# Mutating a nanobody against a Fic/DOC family protein

Target, a Fic/DOC family protein: MQPLTTEPDFTYYKNLHRMLFEELYDWAGQVRTINMSKLRTAFCPAMEIETTANKVFARLKANRYLSALPRVELISELADLYDSINYLHPFREGNGRVQRLYFRQLARWIGRSINFAEVDGDRMMIATIHASAGVMDDLRQVFDKILE

Starting nanobody, numbered sequentially along its chain: EVQLQASGGGLVQAGGSLRLSCAASGRTSDIRAMAWFRQAPGKEREFVTAINLRHGIDSYTDSVKGRFTISRDNAKNTVYLEMNSLKPEDTAVYYCATARKSLLFTAAREDRYDYWGQGTQVTVSS

Structure prediction before any mutation:
Amino acid sequence: MQPLTTEPDFTYYKNLHRMLFEELYDWAGQVRTINMSKLRTAFCPAMEIETTANKVFARLKANRYLSALPRVELISELADLYDSINYLHPFREGNGRVQRLYFRQLARWIGRSINFAEVDGDRMMIATIHASAGVMDDLRQVFDKILE
Amino acid sequence: EVQLQASGGGLVQAGGSLRLSCAASGRTSDIRAMAWFRQAPGKEREFVTAINLRHGIDSYTDSVKGRFTISRDNAKNTVYLEMNSLKPEDTAVYYCATARKSLLFTAAREDRYDYWGQGTQVTVSS
């Protein structure tokens, strides 16, 4: 398990996937090489995953992993980050589990706590579908509920 | 409905400065971020800079870092673009845009912006 003292960058994100799935998949921790879509919406093109991730995580690092934001603004930025990583969809399988684990670790890194058990899976799924279409209200409400 | 009025463009010699403004009116309570894009003749529109109106964090495309500064006046629902050390390559129509999303991670994506101004011309002569 990645220690809490390790900076939660994209390398850390990939290492979470490796740790979770290394006994299941020989490609654990490796970004996908095939393009993927869900419904009628394409995820990030495979050849752009590393570049896109590096930009997102560089922005996160440049802003001290959101550690300076008051709670209301933190909720908004966590929701936006969650939507951005949903689009990134870096792995062939296990994206949801890694994403939820990463957000728990990011919250701990900045002295906060996230508990995904406070919302059911259907509510999270609906919120993420609305977010992909630009409507962030439901996803912000989810983060308001799960962030202590 | 949001209306955006961009102004402050003009003709300036290389090395000079300009200050653009973009005033938002109408239903402004949902605006989370505002941005500047630009389009040079014969080129695709490109991201220049953005600022989040709630927490003030800004971002810049690499070619303008250190020369351009975005700022906000929330009381007037207005953003400004201070452009210094202007180069002929900065010649373009500059467009302002607004978003209902936080743009910390996605400011360069045009599909994240809900409303667009008509633009203001900046011409930088050699």

Every structure and binding outcome here comes from computational prediction rather than measurement.

## Round 1: Ser102

The first mutation put aspartate in place of the binder's Ser102, a CDR3 residue that hydrogen-bonded to target Glu77 and rested against Asp80. The variant was predicted to bind far less tightly than the starting nanobody, which remained the working design. No reliable binding mode emerged, probably because the new negative charge was repelled by those acidic neighbors.

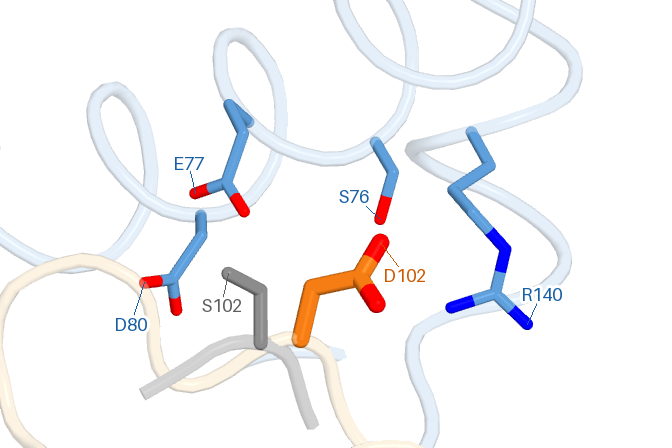
Aspartate (orange) in place of Ser102 (gray), overlaid on the earlier pose, with target Ser76, Glu77, Asp80 and Arg140 in blue. The close-ups each come from a single predicted structure, whose polar contacts are dashed; the description keeps to bonds found in a majority of the models.

## Round 2: Ser29

Phenylalanine went in place of Ser29, a CDR1 residue with no lasting target contact. This was predicted to reduce affinity sharply relative to the working design, and serine stayed. The variant could not be placed confidently on the target, a result the contacts did not explain.

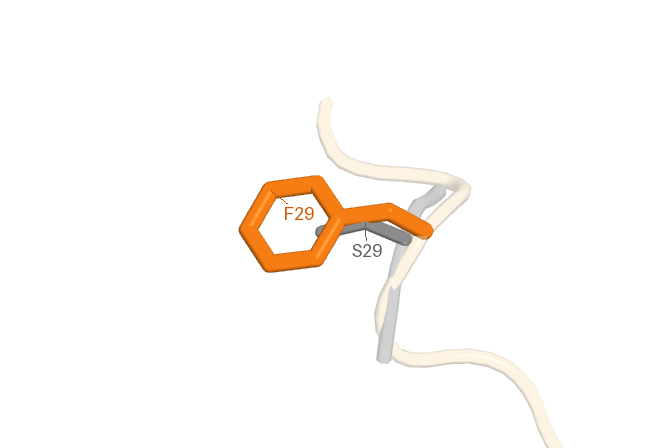
Phenylalanine in place of Ser29, overlaid on the earlier pose, with no target residue near enough to draw.

## Round 3: Phe105

Tryptophan was tried in place of Phe105, whose ring reached from CDR3 to target Arg59, Leu60, Asp80 and Leu81. It produced far looser predicted binding than the working design and was discarded. The model found no convincing complex, suggesting that the larger indole ring did not fit this partly hydrophobic site.

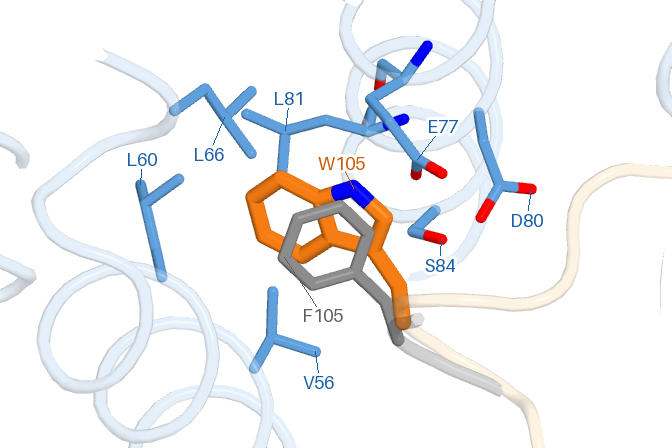
Tryptophan in place of Phe105, overlaid on the earlier pose near target Val56, Leu60, Leu66 and Leu81.

## Round 4: Leu104

Next came arginine in place of Leu104. This CDR3 leucine lay against target Glu77, while its backbone hydrogen-bonded to target Arg59. When the mutation was modeled, the complex was greatly destabilized, so the working design kept leucine. No dependable pose remained. Although arginine might have paired with Glu77, it may also have brought a poorly accommodated charge near Arg59.

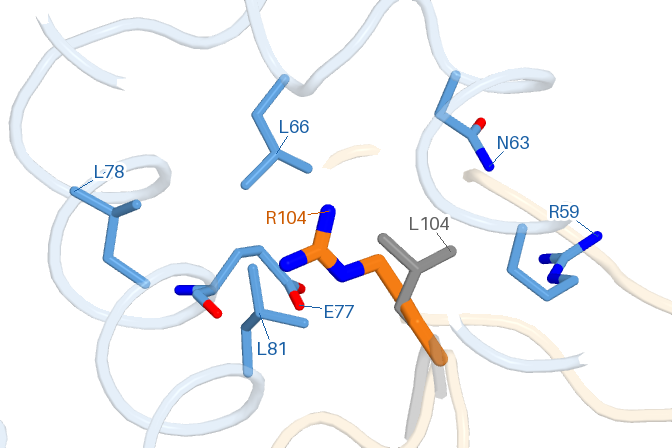
Arginine in place of Leu104, overlaid on the earlier pose near target Arg59, Leu66, Glu77 and Leu81.

## Round 5: Leu104

Glycine in place of Leu104 removed the side chain that had met target Glu77. This variant was expected to bind far less tightly than the working design and was dropped. Its position on the target was uncertain. Together with the arginine result, this suggested that leucine's nonpolar bulk helped seat the loop.

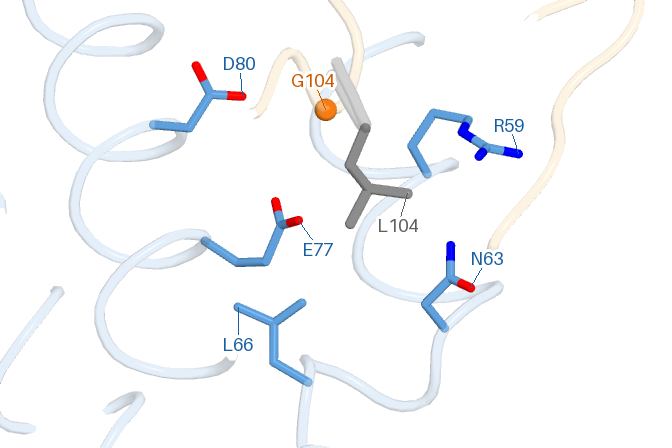
Glycine in place of Leu104, overlaid on the earlier pose near target Arg59, Asn63, Leu66 and Glu77.

## Round 6: Asp111

Glycine went in place of Asp111, a CDR3 residue that made no persistent contact with the target. The mutation was predicted to enhance affinity and became part of the working design. Glycine made no steady contact either, and binder Lys101 lost its contact with target Gly134, so direct interactions did not account for the gain. Removing a negative charge may have helped against this acidic site.

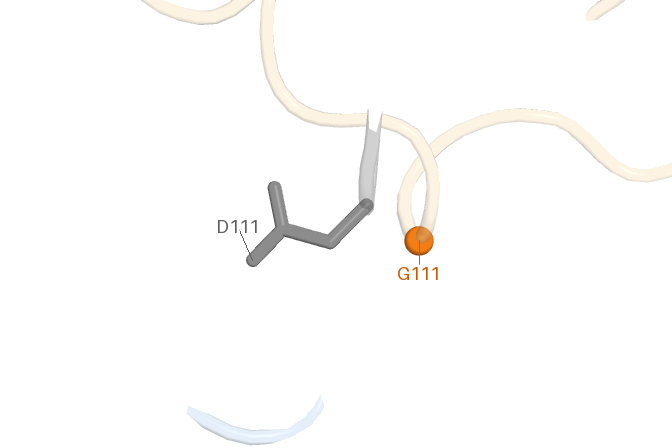
Glycine in place of Asp111, with no target residue near enough to draw.

## Round 7: His55

Threonine was tried in place of His55 in CDR2. The histidine had touched target Leu69, Glu73 and Glu77, hydrogen-bonding to the last. The change produced looser predicted binding than the working design and was not kept.

Threonine still met Leu69 and Glu73 but no longer reached Glu77. That loss seemed to outweigh gains elsewhere, including a salt bridge from binder Arg32 to target Glu73.

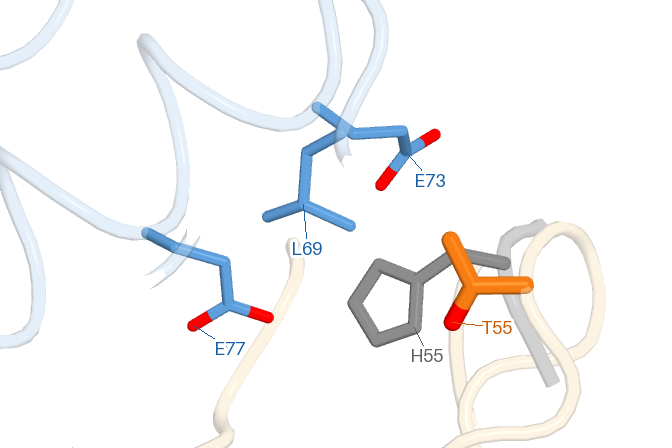
Threonine in place of His55, with target Leu69, Glu73 and Glu77.

## Round 8: Ala107

This round put proline in place of Ala107, a CDR3 residue without a steady partner on the target. The modeled complex was stabilized, and proline joined Gly111 in the working design.

The proline ring rested on target Arg59. Binder Arg32 gained a hydrogen bond to target Ser76, while some packing by binder Arg54 and Ser102 was lost. Because proline restricts the backbone, it may have steadied the loop as well as adding contact.

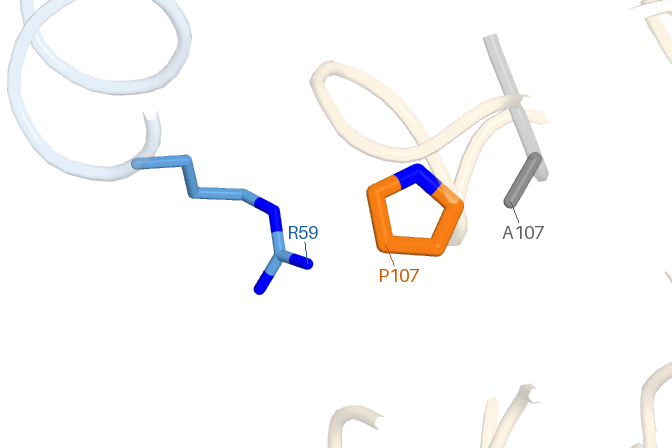
Proline in place of Ala107, with target Arg59.

## Round 9: Asp58

Tryptophan went in place of Asp58, a CDR2 residue that by now only grazed target Arg59. The variant was predicted to bind less tightly than the working design, so aspartate stayed.

The large ring found no lasting partner. Binder Leu104 and Phe105 gained backbone hydrogen bonds, but Arg32 lost its hold on target Ser76 and Arg140. The added bulk may have shifted the interface without contributing to it.

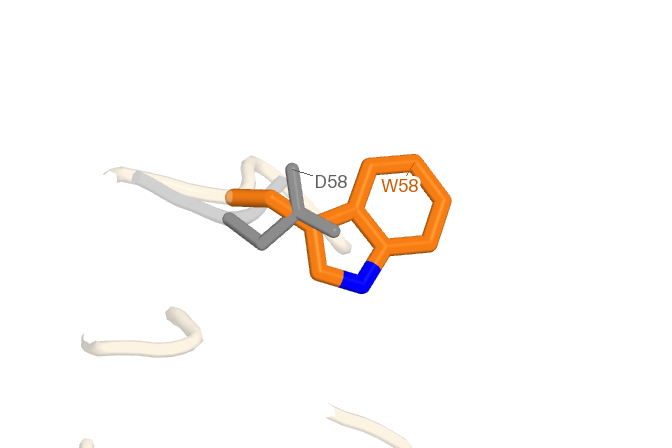
Tryptophan in place of Asp58, with the earlier binder overlaid on the new pose and no target residue near enough to draw.

## Round 10: Ser102

Glycine was tried in place of Ser102, which at this stage hydrogen-bonded to target Glu77 and Asp80. It was predicted to reduce affinity relative to the working design and was set aside.

Glycine only brushed those acids, and binder Leu104 lost contacts with target Arg59 and Glu77, although new bonds formed farther along the loop. Serine probably suited this spot because its hydroxyl could donate a hydrogen bond, an ability that both glycine and charged aspartate removed.

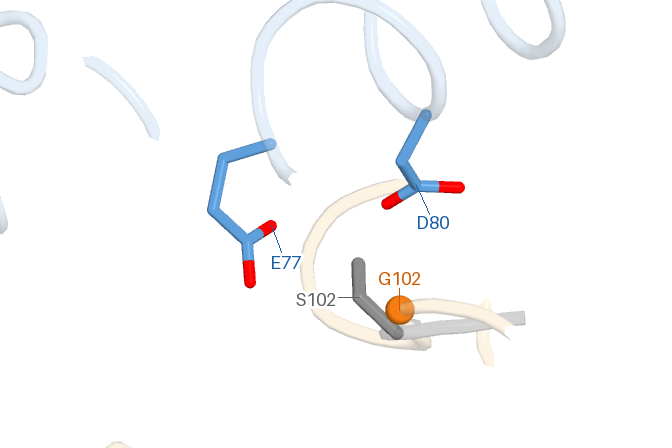
Glycine in place of Ser102, with target Glu77 and Asp80.

## Round 11: Arg109

Isoleucine went in place of Arg109, a CDR3 residue lying against target Tyr87. It produced far tighter predicted binding and was carried into the working design alongside Pro107 and Gly111.

Isoleucine kept the Tyr87 contact. The backbones of binder Leu103 and Leu104 gained hydrogen bonds to target Asp80 as Ser102 lost its own, and binder Arg100 bonded to the backbone of target Ala133. A compact hydrophobic side chain likely suited the aromatic ring better than a flexible, charged one, letting the loop settle.

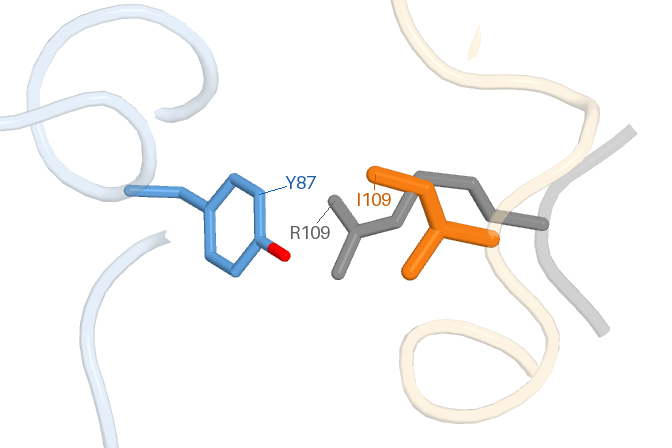
Isoleucine in place of Arg109, with target Tyr87.

## Round 12: Lys101

Histidine was tried in place of Lys101. This CDR3 lysine formed a salt bridge with target Asp83, hydrogen-bonded to the Ala131 backbone and touched Met136. In the model, the complex was strongly destabilized, and the working design retained lysine.

Histidine kept those partners and added target Gly134, but the salt bridge became an ordinary hydrogen bond. Binder Asn52 and Leu104 also lost bonds to target Glu77 and Asp80, respectively. Shorter and mostly neutral, histidine probably could not replace lysine's charge.

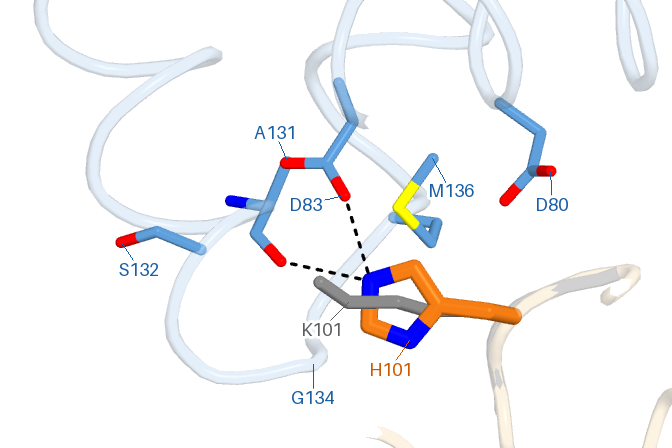
Histidine in place of Lys101, with target Asp83, Ala131, Gly134 and Met136.

## Round 13: Thr106

Asparagine went in place of Thr106, a CDR3 residue in only faint contact with target Val56 and Ser84. The variant was expected to bind far less tightly than the working design and was rejected. It had no well-defined pose. Such light contacts did not explain so large a loss, though threonine's branched side chain may have supported the loop's shape.

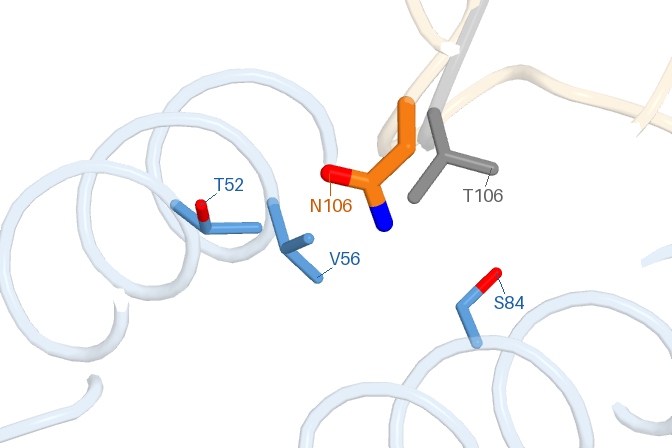
Asparagine in place of Thr106, overlaid on the earlier pose near target Thr52, Val56 and Ser84.

## Round 14: Arg32

Tryptophan was tried in place of Arg32 in CDR1, which hydrogen-bonded to target Ser76 and lay against the similarly charged Arg140. The mutation was predicted to roughly preserve affinity, and the working design was left unchanged.

Tryptophan rested against both target residues without the hydrogen bond, and binder Leu104 regained contact with target Asn63. Relief from charge repulsion may have offset the lost bond.

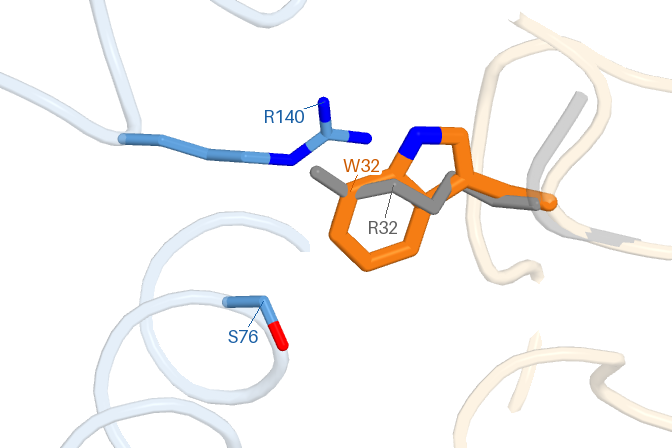
Tryptophan in place of Arg32, with target Ser76 and Arg140.

## Round 15: Phe105

Threonine went in place of Phe105, whose ring now nestled among target Val56, Arg59, Leu60, Leu66, Asp80 and Leu81. It produced far looser predicted binding than the working design, so phenylalanine stayed. No trustworthy arrangement was found. Threonine was probably too small and polar for a pocket in which tryptophan had seemed too large.

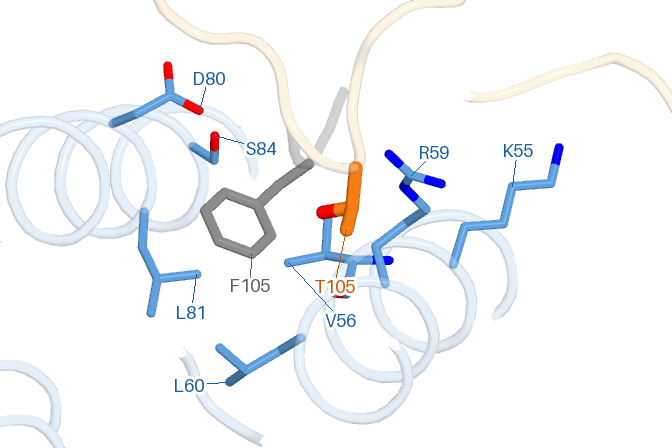
Threonine in place of Phe105, overlaid on the earlier pose near target Val56, Arg59, Leu60 and Leu81.

## The resulting design

The best design carried proline in place of Ala107, isoleucine in place of Arg109 and glycine in place of Asp111. It had a confidently modeled interface and was predicted to bind far more tightly than the starting nanobody.

Final sequence: EVQLQASGGGLVQAGGSLRLSCAASGRTSDIRAMAWFRQAPGKEREFVTAINLRHGIDSYTDSVKGRFTISRDNAKNTVYLEMNSLKPEDTAVYYCATARKSLLFTPAIEGRYDYWGQGTQVTVSS

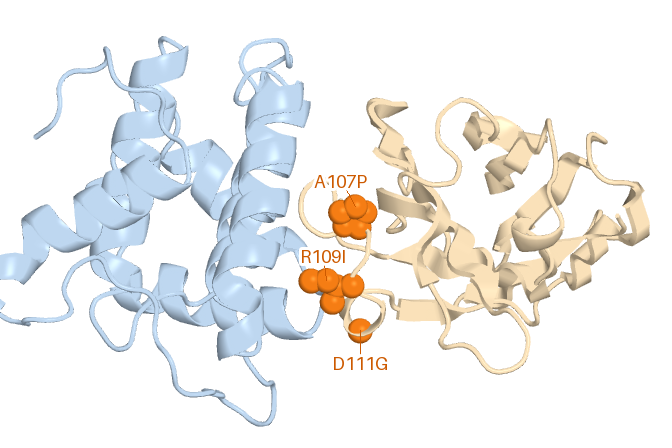
The whole final complex, with the target pale blue, the binder pale orange and the mutated side chains as orange spheres.

## What this target wanted from a binder

The predictions favored an interface carried mainly by CDR3. Against the target's acidic residues, they preferred hydrogen-bond donors and positive charge: binder His55 and Ser102 for Glu77, and Lys101 for Asp83. Binder Asn52 and Arg112 also engaged those respective acids, but were never varied.

Nonpolar contacts appeared to depend on fit, with phenylalanine favored at binder position 105 for the leucine-lined pocket, leucine at 104 beside it, and isoleucine at 109 against target Tyr87. Thr106, Pro107 and Gly111 were also preferred, perhaps for loop shape, while position 32 accepted either arginine or tryptophan.

The predictions argued against placing an acid at 102, removing the donors at 55 or 102, giving up the charge at 101, charging or truncating Leu104, and resizing Phe105. Large aromatic residues at 29 and 58 were also disfavored, even though those positions had little or no contact with the target.